The target is the gliding motility-associated lipoprotein GldH from Prevotella.

Target sequence: MLILMAAQLVLTGCSRQTVYSHYENIGTEGWERRDSVAYVVPVRKGGTFEEEVGIRSTRIYPYMNIALIVSQEAQPSGAHRQDTVYMNLTDEKGHGEGEGVSYRQLTAPVSRIQLQDGDTLRVSIRHYMHRENLPGIKDVGFSMTRADEG

Starting minibinder sequence: SAFNNFGPGNQPMVAAYYMRNLAEMRAQWPGTDPAIYERFEATIRRLKGVQEILEGLEDDDPLAEFYRERYRELRDQIVNFAIEIEQENANQ

The predicted pose of the binder on its target:
Amino acid sequence: MLILMAAQLVLTGCSRQTVYSHYENIGTEGWERRDSVAYVVPVRKGGTFEEEVGIRSTRIYPYMNIALIVSQEAQPSGAHRQDTVYMNLTDEKGHGEGEGVSYRQLTAPVSRIQLQDGDTLRVSIRHYMHRENLPGIKDVGFSMTRADEG
Amino acid sequence: SAFNNFGPGNQPMVAAYYMRNLAEMRAQWPGTDPAIYERFEATIRRLKGVQEILEGLEDDDPLAEFYRERYRELRDQIVNFAIEIEQENANQ
């Protein structure tokens, strides 16, 4: 028993660890361009993190792709950045990319960010599509994974 | 072609996508007024016509932006049909 528990701990210790993952629902009335989705990530131990955004879309989503603006600020260290993320949600014939039948889920990288012990990272995501009110987005997610620097 | 260059992150769906959506909506909500579905379908057929025009133009053709704008208008009408149908059926 103890040997098996030790082996399992070693195996989990060798994998990358997600330190934050959260999906925020968008209301059925649509996603207004000026409405940012916000995430607050307390960072106990600093380091380098790989960041992703995720989208779940429905069949009424009107574009083959999506443009997102991801703004981040860490306090007290003062790290900050803004990135535009583009995601292809369908192929050129409109067939869905990503996973699922009822909702299409897709993720894309945002950046790598260096954070200090005790930082709180505030992330906001808004869309940058032509339509002011964007229909067909079920939810929007943000995740952080600690990069294994050795 | 002029169809593949609507701007960064704003490439619209093709007409075939909306035709599949229409078929799915008819199957899911067969009680919705068939006149709404017929107008939805007619608008998609007009969208397909504009798509074919754009597919035949070079990106920098003087008429490309005129037809891209027409495509956006028809696409927005189609999306509004889809939203209306979903809203009318949201409490079922």

All structures and binding outcomes here are computed predictions, not measurements.

## Mutant 1

Binder Gln11, in a loop, lies against target Met64 and makes backbone hydrogen bonds with Met64 and Asn65. Binder Val79, in helix 3, grazes target Pro62 and Pro135. What does Q11F/V79F do?

Result: Predicted affinity falls, and no reliable binding pose emerges. Either ring may be too bulky. The starting design remains the current lead.

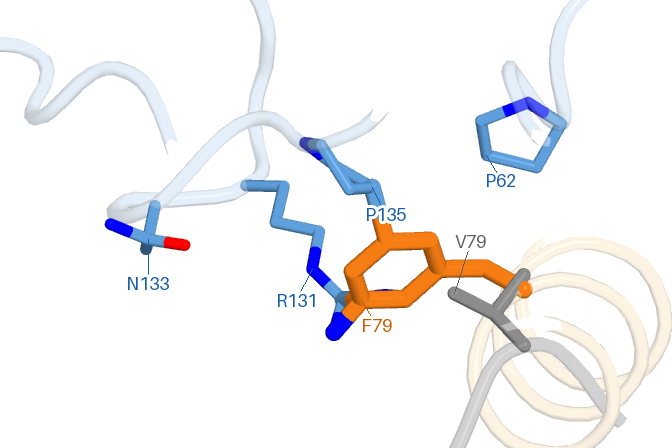
V79F near target Pro62, Arg131 and Pro135, with the old side chain gray, the new one orange and target residues blue. Here and below, any dashes link polar atoms that lie close in one sampled model; the text counts only contacts that most of the models share.

## Mutant 2

Q11R/E24D puts a positive charge beside target Met64 and shortens binder Glu24, a helix 1 residue that brushes target Arg59. How does this pair fare?

Result: It is predicted to be deleterious. The binder's placement is uncertain, so contacts cannot show which change is responsible.

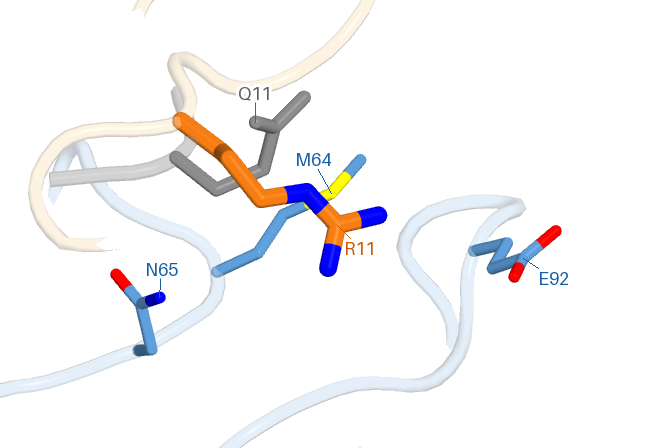
Q11R beside target Met64, Asn65 and Glu92.

## Mutant 3

Binder Tyr18, in helix 1, hydrogen-bonds to the backbone of target Pro62, while Glu86, in helix 3, forms a salt bridge with target Arg59. What follows from Y18M/E86L?

Result: Predicted affinity falls, without a trustworthy pose. Losing the aromatic ring, the salt bridge or both could explain it.

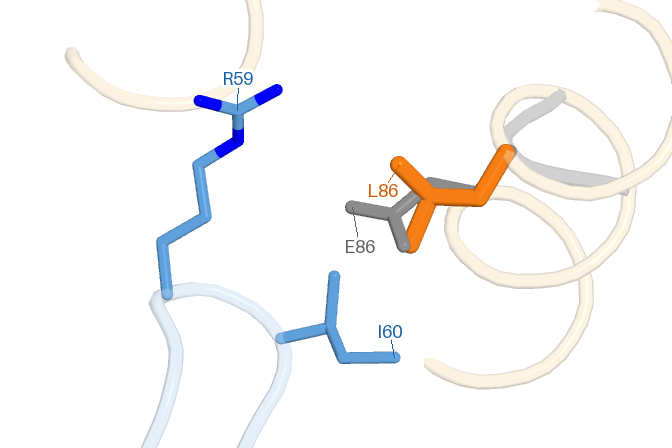
E86L near target Arg59 and Ile60, laid onto the earlier design's pose.

## Mutant 4

In helix 1, binder Arg20 hydrogen-bonds to the backbone of target Lys93 and Gly94. Y18V/R20E reverses its charge and shrinks the side chain facing target Pro62. Does that help?

Result: The changes are predicted to be deleterious, and the complex is unresolved. Valine may not reach Pro62, and glutamate cannot donate hydrogen bonds as arginine does.

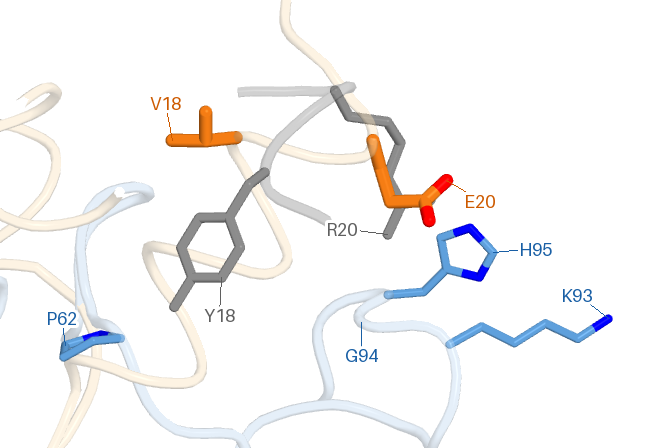
Y18V/R20E on the earlier design's pose, with target Pro62, Lys93, Gly94 and His95.

## Mutant 5

Binder Gln28, in helix 1, hydrogen-bonds to target Arg59, which the adjacent loop residue Trp29 touches lightly. What if Q28D/W29E makes both acidic?

Result: Predicted affinity drops, leaving no dependable pose. Acids ought to suit arginine, but aspartate may be too short, or the tryptophan may support the binder's fold.

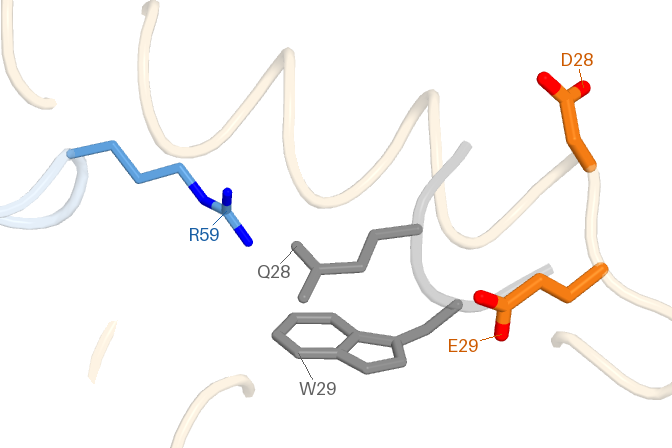
Q28D/W29E near target Arg59, overlaid on the earlier design's pose.

## Mutant 6

Y18F/Q28E removes the hydroxyl that bonds to target Pro62 and turns the amide that bonds to target Arg59 into an acid. Which way does the prediction move?

Result: Predicted affinity rises sharply, and this mutant becomes the current lead. Binder Phe18 rests against Pro62, Glu28 forms a salt bridge with Arg59, and Val79 settles against target Pro135. Phenylalanine plausibly suits proline's nonpolar ring, while glutamate adds charge at glutamine's length. Neither change can be credited alone.

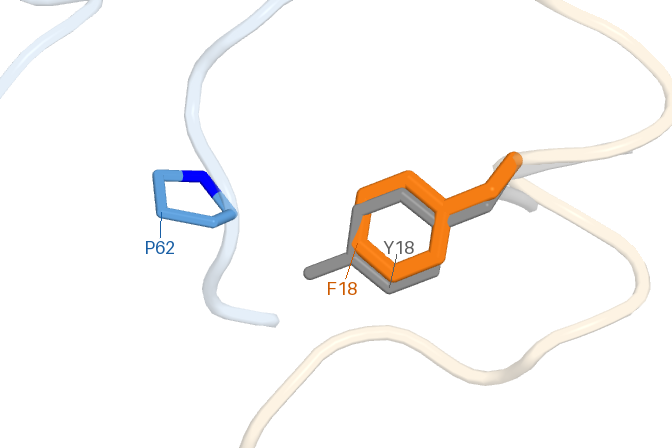
Y18F beside target Pro62.

## Mutant 7

In the current lead, Gln11 still lies along target Met64 and Asn65, and Met25 of helix 1 leans on target Arg59. What does Q11N/M25E bring?

Result: The pair is predicted to be strongly deleterious, with no credible pose. Asparagine may cover Met64 less well, or another acid may crowd binder Glu24 and Glu28 while removing a nonpolar contact.

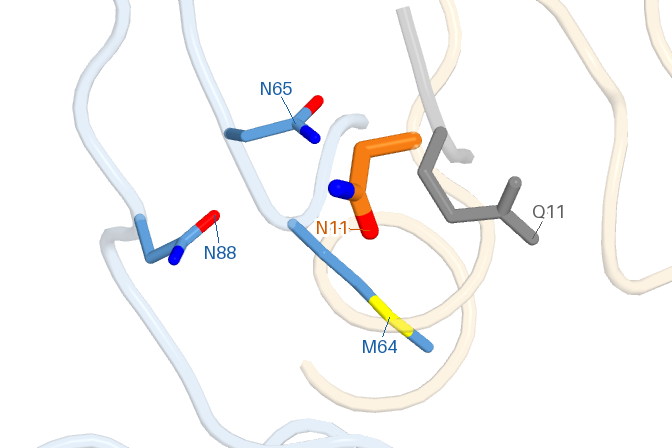
Q11N on the earlier design's pose, near target Met64, Asn65 and Asn88.

## Mutant 8

Binder Glu28 pairs with target Arg59, and Ile83, in helix 3, skims target Ile60 and Pro135. How does E28A/I83T compare?

Result: Predicted affinity falls steeply, and the binder cannot be placed reliably. Alanine cannot form the salt bridge, and threonine brings a hydroxyl to a nonpolar patch; either could be costly.

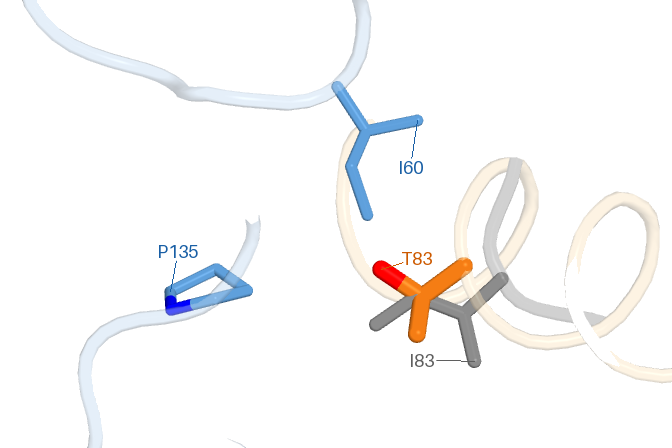
I83T near target Ile60 and Pro135.

## Mutant 9

Binder Phe18 covers target Pro62, while Glu86 pairs with target Arg59 and contacts Ile60. What is the effect of F18Q/E86D?

Result: A large loss of affinity is predicted, with no settled arrangement. Glutamine probably matches proline poorly, and aspartate keeps the charge but may lack the reach.

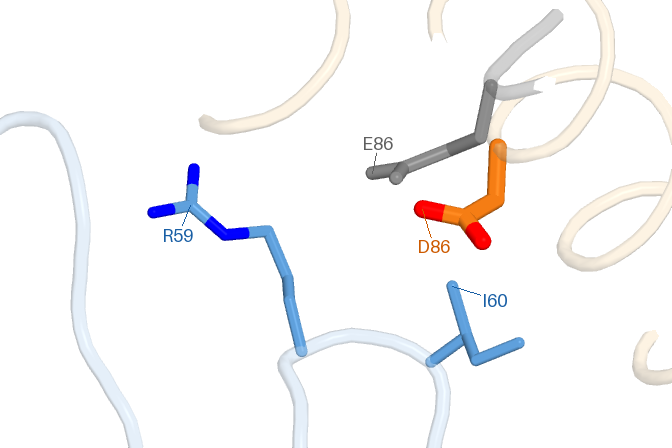
E86D beside target Arg59 and Ile60.

## Mutant 10

Binder Ala82, in helix 3, touches target Ile60, and Gln11 holds target Met64 and Asn65. What happens when Q11R/A82I enlarges both?

Result: The pair is predicted to be neutral and is not kept. Binder Arg11 retains the backbone bonds and adds a salt bridge to target Glu92, while Ile82 reaches target Arg59 as well as Ile60.

Losses nearby may offset these gains: binder Pro8 leaves target Tyr86, and Asn10 releases target Asn65 and Met129. That arginine is tolerated here hints that E24D hurt mutant 2, though the backgrounds differ.

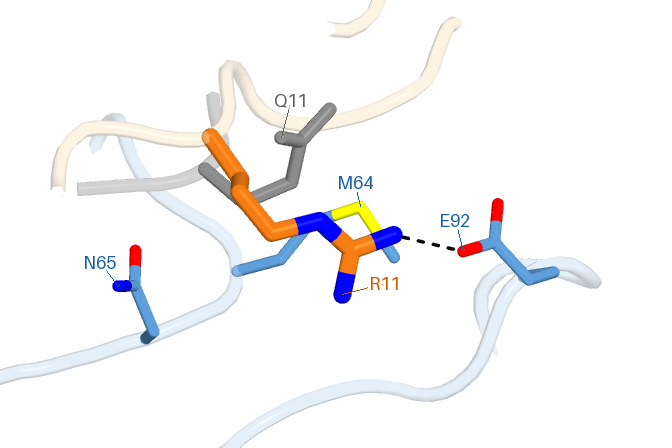
Q11R with target Met64, Asn65 and Glu92.

## Mutant 11

Binder Arg75, in helix 3, lies against target Pro62 and Tyr63, and Phe18 also meets Pro62. Where does F18G/R75K lead?

Result: It is predicted to be highly deleterious, and the pose is uncertain. Glycine removes the ring and can loosen a helix, making it the likelier cause, though lysine is not tested alone.

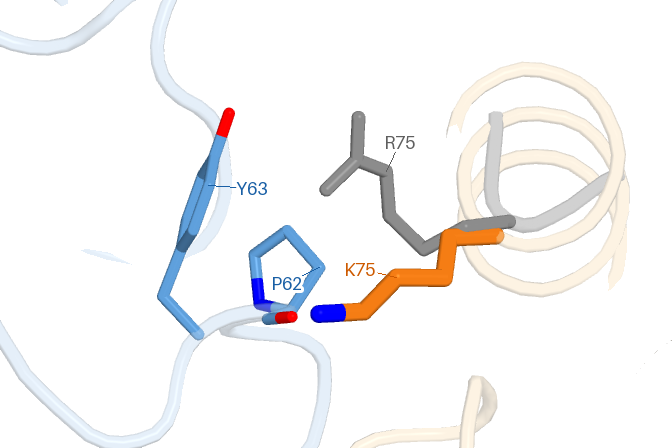
R75K near target Pro62 and Tyr63, laid onto the earlier design's pose.

## Mutant 12

Binder Asn21, in helix 1, hydrogen-bonds to the backbone of target Arg59. What comes of making it nonpolar with N21V?

Result: Predicted affinity rises, and N21V joins the current lead. Val21 nestles against Arg59. Binder Tyr17 gains a hydrogen bond to target Arg104, while binder Val14 and Glu86 lose contact with target Lys93 and Ile60, respectively. Nonpolar contact with arginine's carbon chain may be worth more here than a hydrogen bond that competes with water.

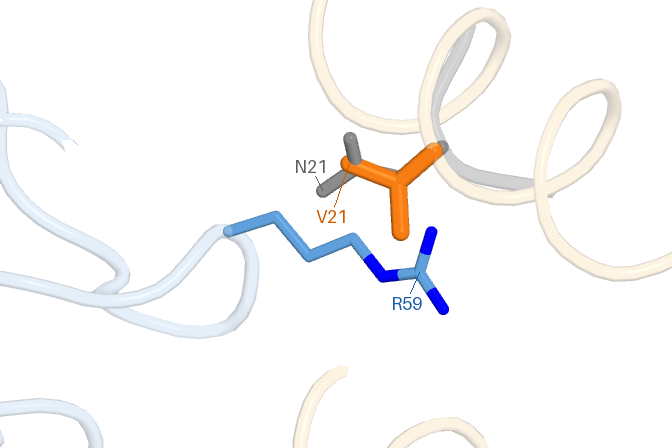
N21V beside target Arg59.

## Mutant 13

Binder Arg26, in helix 1, makes no lasting contact with the target. Does R26K matter?

Result: Predicted affinity is essentially unchanged, and the current lead stands. Lysine also stays clear of the target and keeps the charge, which probably explains the tie.

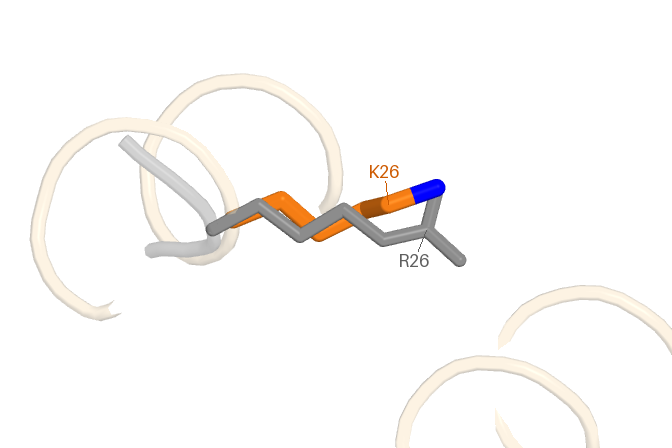
R26K, with no target residue close enough to draw.

## Mutant 14

Binder Arg75 now touches target Pro62 and Tyr63, hydrogen-bonds to Tyr63 and sits near target Arg131. Asn80, also in helix 3, has no consistent target partner. How does R75L/N80G perform?

Result: The pair is predicted to be beneficial and enters the current lead. Leu75 keeps contact with Pro62 and Tyr63 without the hydrogen bond. Binder Arg72 comes to rest against target His130 in place of Asn10, and Glu86 regains target Ile60. Relieving repulsion from Arg131 is a plausible reason, although N80G may contribute.

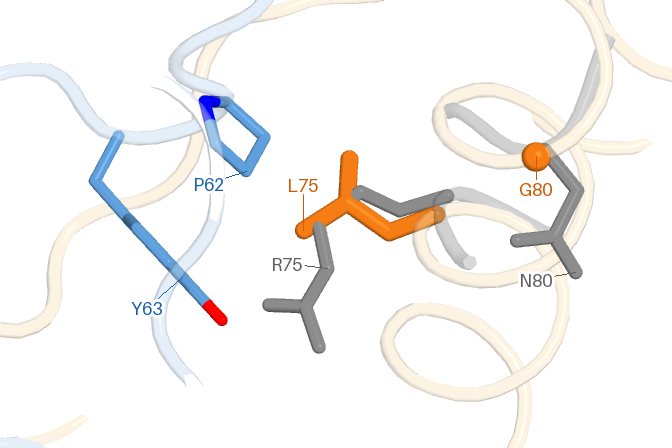
R75L/N80G with target Pro62 and Tyr63.

## Mutant 15

Binder Asn10, in the loop, touches target Met129 and forms hydrogen bonds with target Asn65 and the His130 backbone. Binder Val21 sits against target Arg59. What does N10T/V21D do?

Result: Predicted affinity plunges, no convincing pose remains, and the current lead is retained. Threonine may disturb the loop's bonds, and aspartate may be a poor fit where nonpolar contact serves well.

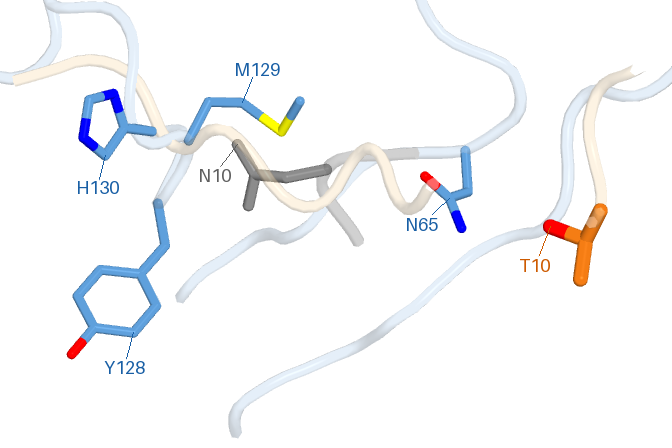
N10T on the earlier design's pose, near target Asn65, Tyr128, Met129 and His130.

## What the predictions favor

The best design is mutant 14, which carries Y18F/N21V/Q28E/R75L/N80G. It is predicted to bind far better than the start, and its interface is modelled with confidence.

Final sequence: SAFNNFGPGNQPMVAAYFMRVLAEMRAEWPGTDPAIYERFEATIRRLKGVQEILEGLEDDDPLAEFYRERYRELLDQIVGFAIEIEQENANQ

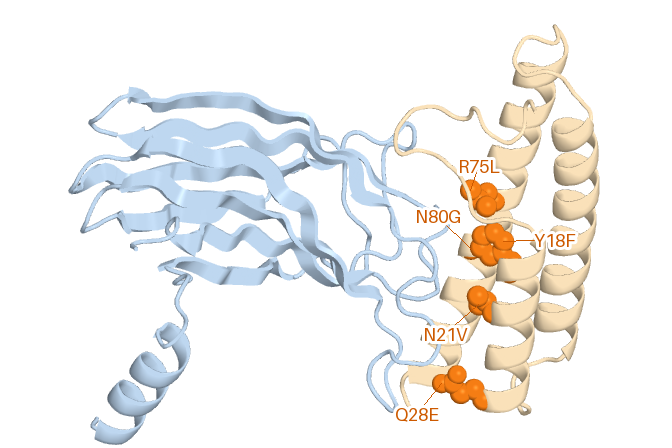
The final complex, with the target pale blue, the binder pale orange and side chains that differ from the start as orange spheres.

The predictions favor a binder that surrounds the target loop from Arg59 to Met64. Arg59 is met by glutamates at binder positions 24, 28 and 86, and by nonpolar Val21 and Met25. Target Pro62 suits phenylalanine at 18 and, with Tyr63, an uncharged leucine at 75. Binder Val79 and Ile83 cover target Pro135 and Ile60, and Asp76 pairs with target Arg131. In the binder's loop, Asn10, Gln11 and Met13 supply backbone hydrogen bonds.

Most warnings come from paired changes and are therefore tentative. The predictions disfavor shortening or removing the glutamates, placing acids at 21, 25 or 29, losing the ring at 18, and keeping a positive charge at 75. Near target Arg59, a negative charge appears to help only when it has the right position and reach.